Engineer: The target is an Ig-like domain-containing protein from Archelosauria, possibly a single domain of it.

Target sequence: MWMLPLWLWILFPGCVAVTGPRMVTGPEGGSVSVTCSYNWGYEMNGKFWCRKRSSVRCSDGFIIRTSGSEAKVQKGRFSIQDNHSLRVFTATMKNLTETDAGTYHCGVVINSWSDPRHAVEVIVSPAPRTATSTSCSWSA

Starting minibinder: QLSLDEQIIEYLAAQNDEARLQQYYDYYYRLYRRSGSPRALRIVRRIQRYKQRMQRRRNRAADAADAADDAADDAADDQ

Folding the sequences together gives this model.
């Protein structure tokens, strides 16, 4: 009998604790929102957003986290909110700068050395100039 | 001493019956949210302990696989 290959774990959503987008883009000076989903049973766990240091570590702890409730948490230009009915949580970063670009984690706090998490690449695009309000500029 | 409900959860956990555990979790979680029932919360937390234990097992397996891949990559880089 074969050992199941690791890619079959992706085909069984009940085995993946946290999923989300691979990358998101937001303009400099603007904001970006990342929505990550989690498997059943984690509704009452805290949810977190942090800057990646390694596959299992945050660079300076959690930037922001929920308490396990659906109450929105605001900390400066960061916010995070959980939705238990949909099993999703959304982290938002406002007033983006170029130094915000990089890899982040969204995840669930279970108080183990390796809380389940998903890596998200945040790309910061240049701020829009005083270009015409339409993408179809009359001068083009 | 475990209540009957808690005994049922332990049996389902021992069988790794995720589908039935999810059904119990969803029922008692909604009951807890609606009523604040301490009994419903105890059931929910017991199922959460099962989930956390399974997640820790998955984390250990993933870490072992990553370590094996890193070792293989290091050997190739020595070429």
């Amino acid at each position: 009998m074969w050992m199941l290959p690791l890619w079959l774990w992706i085909l069984f959503p009940g085995c993946v604790a946290v999923t989300g987008p691979r990358m998101v883009t937001g303009p400099e000076g603007g904001s970006v929102s990342v929505t990550c989903s989690y498997n059943w049973g984690y509704e009452m766990n805290g949810k977190f957003w942090c800057r990646k240091r390694s596959s299992v570590r945050c660079s300076d702890g959690f930037i922001i986290r929920t308490s396990g409730s659906e109450a929105k948490v605001q900390k400066g230009r960061f916010s995070i909110q959980d939705n238990h009915s949909l099993r999703v949580f959304t982290a938002t970063m406002k007033n983006l700068t170029e130094t915000d670009a990089g890899t982040y984690h969204c995840g669930v706090v279970i108080n183990s050395w390796s809380d389940p998490r998903h890596a998200v690449e945040v790309i910061v695009s240049p701020a829009p100039r005083t270009a015409t309000s339409t993408s179809c500029s009359w001068s083009a | 001493q475990l209540s009957l409900d808690e005994q049922i959860i332990e049996y389902l956990a021992a069988q790794n019956d995720e589908a039935r555990l999810q059904q119990y979790y969803d029922y008692y979680y909604r009951l807890y949210r609606r009523s604040g029932s301490p009994r419903a919360l105890r059931i929910v937390r017991r199922i959460q302990r099962y989930k956390q234990r399974m997640q820790r097992r998955r984390n250990r397996a993933a870490d072992a696989a990553d370590a094996a891949d890193d070792a293989a990559d290091d050997a190739a880089d020595d070429q």

Analyst: Every effect reported here rests on how a model rates the interface it predicts, so structures and outcomes alike are computed, not measured.

Engineer: What does D26E do, in the binder's second helix?

Analyst: It is predicted to stabilize the complex. D26 forms a salt bridge with target R87 but also sits near target E43, another negative charge. Glutamate keeps the bridge without that close approach, so its extra methylene may place the charge more comfortably. This design becomes the incumbent.

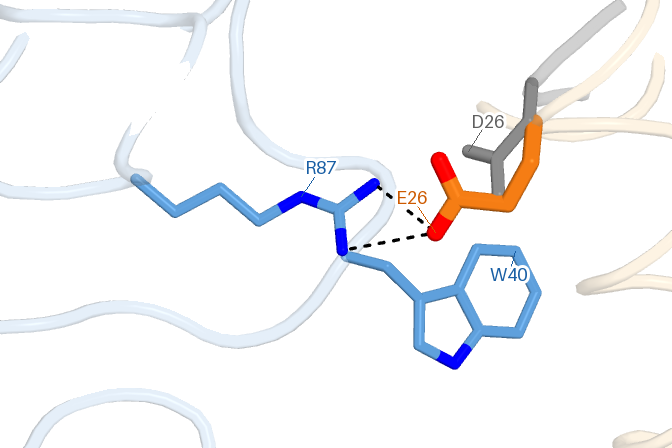
Binder D26E near target W40 and R87, with the old side chain gray, the new one orange and target residues blue. Dashes in these pictures mark polar contacts in a single prediction; the description keeps to bonds found in a majority of the models.

Engineer: What about Q55H, in the third helix?

Analyst: Computed binding holds about level. Histidine lies against target I110 and P116, as glutamine does, and adds a hydrogen bond to the backbone of target S114. Binder N59 loses its own bond to that backbone, so this looks like a trade. A new contact between binder D66 and target V56 brings no evident gain. The incumbent keeps Q55.

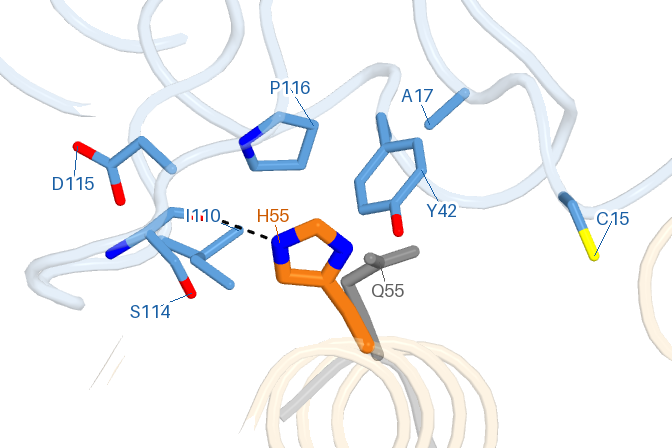
Binder Q55H with target Y42, I110, S114 and P116.

Engineer: How do E18P, L21M, Y32N and I47V fare together?

Analyst: Computed binding drops sharply. N32 gives up the tyrosine's contact with target M44. Binder M21 sits more fully against target W40 than the leucine, V47 still reaches that ring, and P18 only grazes it, like the glutamate. Lost aromatic packing could be responsible, as could a proline straining the second helix, but this step cannot separate them. None of the edits is kept.

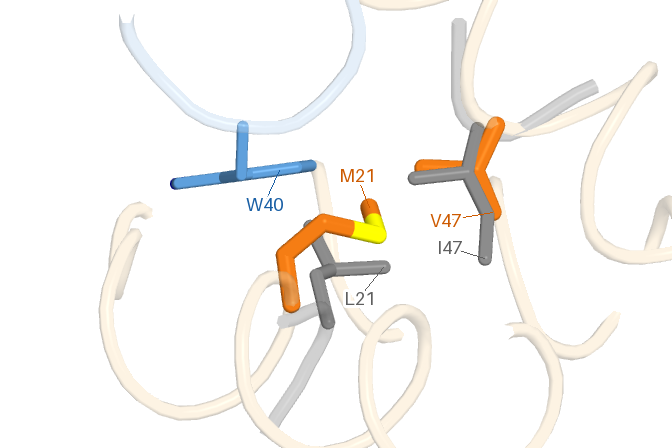
Binder I47V and L21M beside target W40.

Engineer: And E18D, Q22E, E26V and I47V?

Analyst: The set is predicted to destabilize the complex greatly. V26 cannot form the salt bridge to target R87. Binder E22 picks up that bridge, but loses the glutamine's hydrogen bond to target W40. Binder D18 remains marginal, and V47 still meets W40. Moving the acid apparently fails to make up for the other changes, though no single edit can be blamed. The incumbent stands.

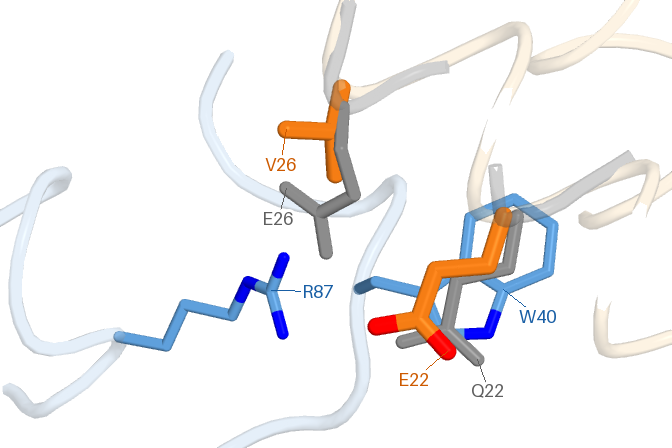
Binder Q22E and E26V with target W40 and R87.

Engineer: What happens with R33F?

Analyst: Computed binding goes down steeply. In the incumbent, this arginine on the second helix pairs with target E70. Phenylalanine has no charge to offer, and the model can no longer place the binder reliably, so there are no new contacts to trust. I infer that this charge pair helps locate the helix. The edit is dropped.

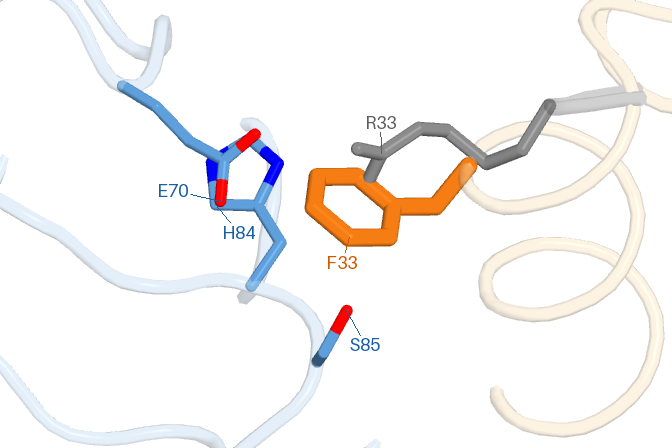
Binder R33F, laid onto the earlier pose, near target E70, H84 and S85.

Engineer: What comes of Y29F, R33K, Q48M and K51V?

Analyst: Together they are predicted to stabilize the complex. F29 loses the tyrosine's hydrogen bond to target H84 but rests against it, along with target E43 and M44. Binder K33 now bonds to H84 while preserving the salt bridge to target E70.

On the third helix, M48 replaces a polar side chain against target M44. Binder V51 gives up the lysine's bond to the target W40 backbone but stays against W40 and Y42. Nonpolar side chains plausibly suit this greasy patch, although the credit belongs to the group. All four edits enter the incumbent.

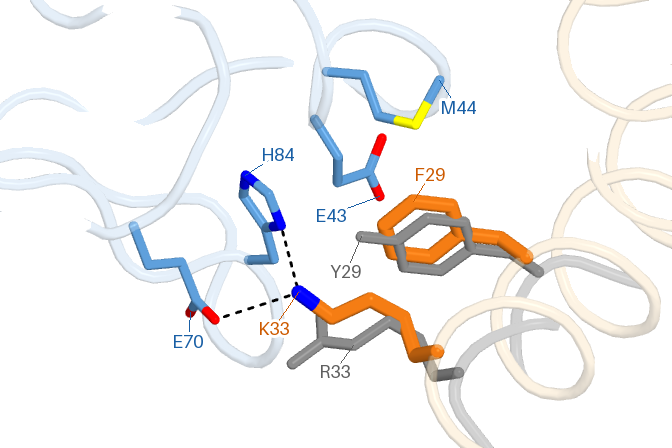
Binder Y29F and R33K with target E43, M44, E70 and H84.

Engineer: What is the effect of Q52F?

Analyst: A large fall in computed binding. Q52, on the third helix, lies against target I110, whereas phenylalanine meets target Y42 and the binder shifts. Binder V51 and Q55 lose their hold on Y42, and binder M48 slides from target M44 to W40 and G41. The ring may be too bulky for the original arrangement. Q52 stays.

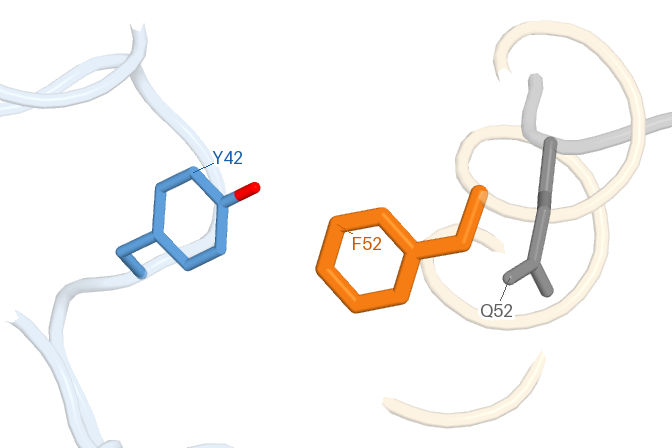
Binder Q52F beside target Y42, with the old binder laid onto the new pose.

Engineer: Suppose the edits are E26D, L41W, Q52R and N59K.

Analyst: They are predicted to destabilize the complex severely. D26 still pairs with target R87, but binder W41 and R52 find no lasting partners, giving up target M44 and I110 respectively. Binder K59 lies against target W113 and S114 without the asparagine's backbone hydrogen bond.

The pose moves too, separating binder M48 from target M44, V51 from target Y42, and Q55 from target P116. Larger side chains may unseat the third helix, and the set also reverses the earlier edit at 26. It is discarded.

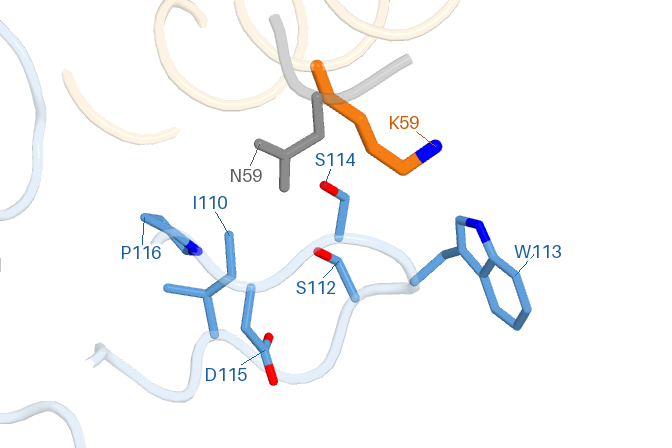
Binder N59K near target S112, W113, S114 and P116.

Engineer: How about E26N, F29L, K33S and R45A?

Analyst: Computed binding goes far down, and the model finds no dependable placement. The edits remove the charges that pair with target R87 and E70, plus the ring lying across target E43, M44 and H84. Binder R45 has no consistent partner to lose, so the second helix changes are the likelier cause. The incumbent is unchanged.

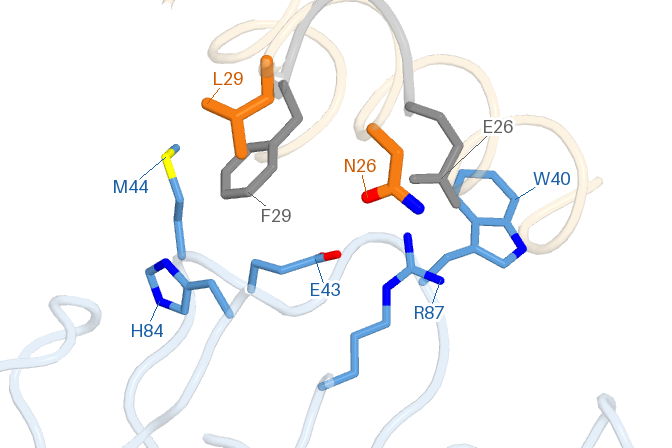
Binder E26N and F29L, laid onto the earlier pose, near target E43, M44, H84 and R87.

Engineer: What does Q55H do on the present incumbent?

Analyst: It leaves computed binding essentially unchanged. Here Q55 hydrogen-bonds to target Y42. Histidine swaps that for a bond to the target S114 backbone, again at the expense of binder N59, and keeps the packing on target I110 and P116. Either side chain seems to fit, and glutamine remains.

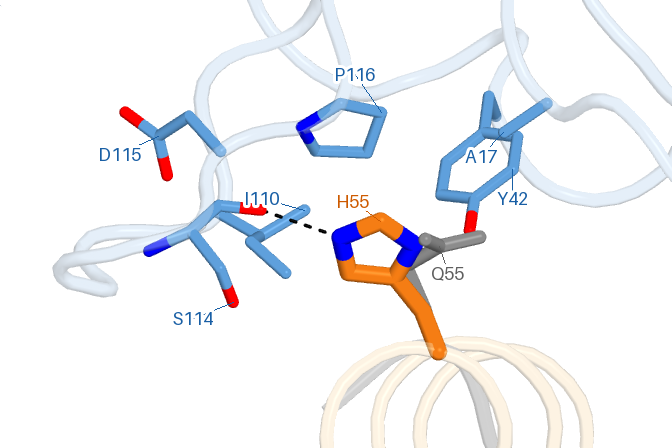
Binder Q55H among target Y42, I110, S114 and P116.

Engineer: And A65L, farther along the third helix?

Analyst: The predicted stability of the complex hardly moves. Neither alanine nor leucine makes a sustained contact with the target, so the added nonpolar surface presumably has nothing to bury itself against. It is not adopted.

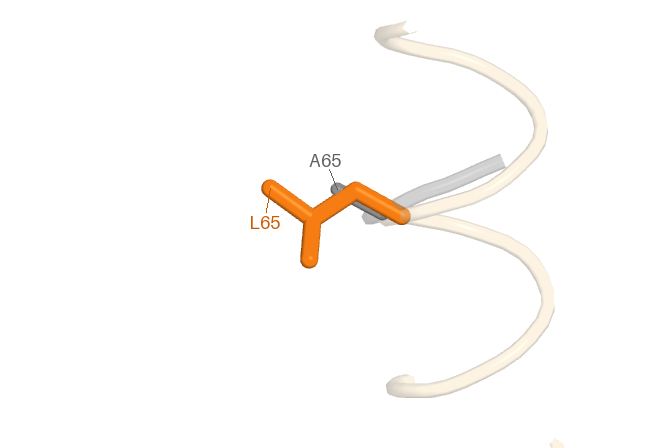
Binder A65L, with no target residue close enough to be drawn.

Engineer: What about A68E?

Analyst: Computed binding is about the same. Position 68 stays clear of the target with either side chain. Elsewhere, binder E26 comes near target E43 with no evident penalty, which cautions against explaining the D26E gain by repulsion alone. The incumbent keeps A68.

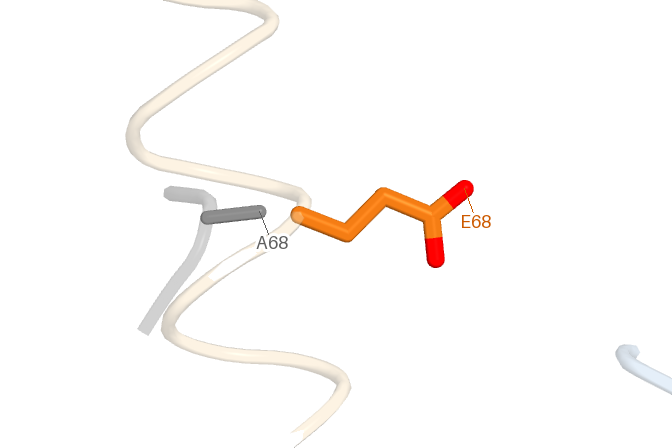
Binder A68E, with the old binder laid onto the new pose and no target residue close enough to be drawn.

Engineer: How do L41A, Q52L, R56V and R58Q turn out?

Analyst: They are predicted to be roughly neutral. A41 loses contact with target M44, while binder L52 preserves the contact with target I110. Binder V56 settles against target W113, where the arginine only brushes the neighboring loop residues, and position 58 remains at the fringe of target C15. Binder R60 also gains W113, and binder E18 gains target W40. Gains may offset the loss, and leucine at 52 is tolerated in this company. Nothing is carried forward.

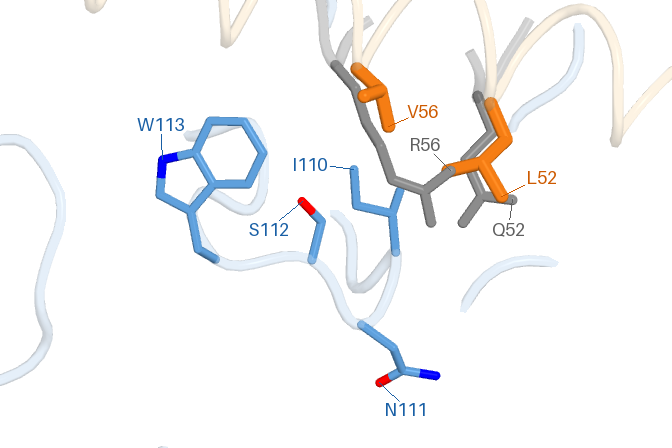
Binder R56V and Q52L with target I110, N111, S112 and W113.

Engineer: What does V44M do on the binder's third helix?

Analyst: It is predicted to destabilize the complex strongly. Both side chains only skim the target's own M44, so the direct contact explains little. The binder shifts, however: L41 and M48 leave target M44, and V51 leaves target Y42. Binder M48 moves onto target W40 and G41, and binder Y25 bonds to the G41 backbone. This resembles the Q52F shift, suggesting that a longer side chain here disturbs how the helix sits. Valine stays.

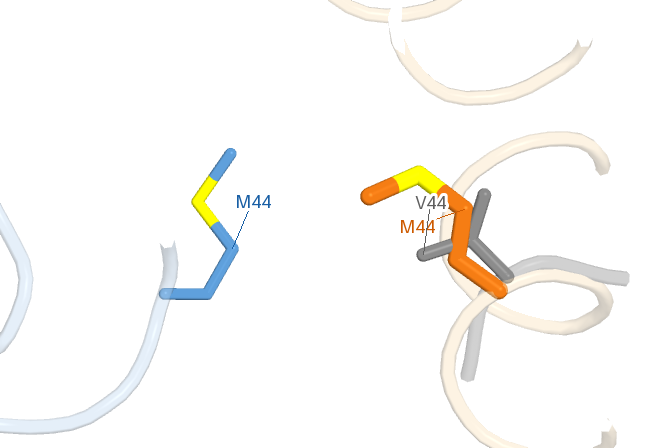
Binder V44M beside target M44.

Engineer: And K33H?

Analyst: Computed binding goes down. Lysine supplies both a salt bridge to target E70 and a hydrogen bond to target H84. Histidine, shorter and mostly neutral, makes neither and scarcely reaches E70. Taken with R33F, this suggests that the position needs a long, positive side chain. The incumbent retains K33.

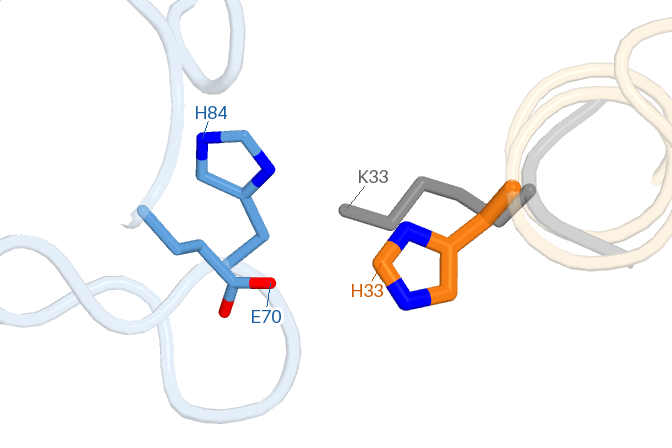
Binder K33H with target E70 and H84.

Engineer: What follows from Q22M, E26Y, Q52Y and Q55I?

Analyst: A steep decline in computed binding, with no trustworthy pose. The edits remove the side chains that hydrogen-bond to target W40 and Y42 and pair with target R87, and they put another aromatic ring at binder position 52. Any of these could contribute, and their shares are unknown. The set is left out.

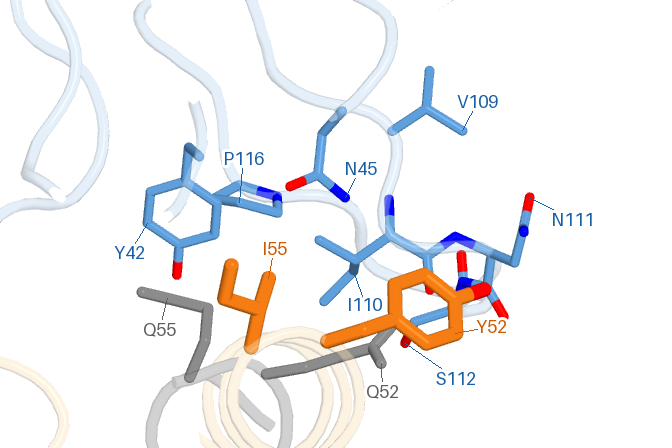
Binder Q55I and Q52Y, laid onto the earlier pose, near target Y42, I110 and P116.

Engineer: Which design is best overall?

Analyst: The incumbent carrying D26E, Y29F, R33K, Q48M and K51V. Its computed binding is far above that of the start, and its interface is predicted with confidence.

Final sequence: QLSLDEQIIEYLAAQNDEARLQQYYEYYFRLYKRSGSPRALRIVRRIMRYVQRMQRRRNRAADAADAADDAADDAADDQ

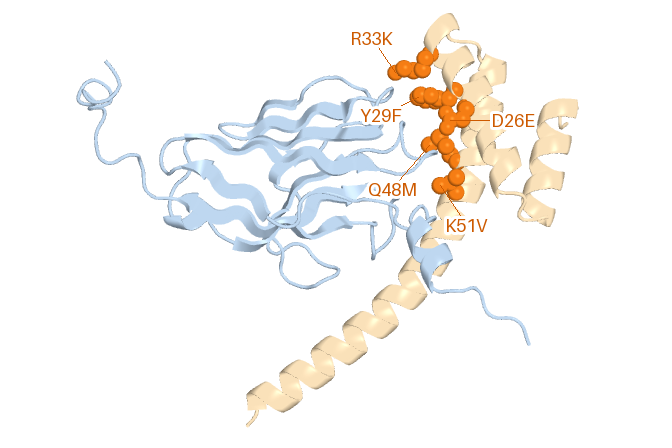
The whole final complex, with the target pale blue, the binder pale orange and side chains that differ from the start as orange spheres.

Engineer: So what does this target want from a binder?

Analyst: On the binder's second helix, the predictions favor two charge pairs: glutamate at 26 for target R87, and lysine or arginine at 33 for target E70. Aromatic Y25 and F29 cover the target loop from W40 to M44, while binder Q22 hydrogen-bonds to W40.

On the third helix, the favored design sets nonpolar L41, I47, M48 and V51 against target W40, Y42 and M44. Glutamine or histidine at 55 fits against target I110 and P116, and binder N59 and D63 extend the interface to target S114 and W113. Position 52 appears to suit a medium-sized glutamine or leucine beside target I110.

The predictions argue against losing the positive charge at 33, lengthening V44 to methionine, or putting an aromatic ring at 52. Sets that remove the acid at 26 also fare poorly, though that change is never isolated. The edits at 65 and 68, away from the target, offer no predicted gain.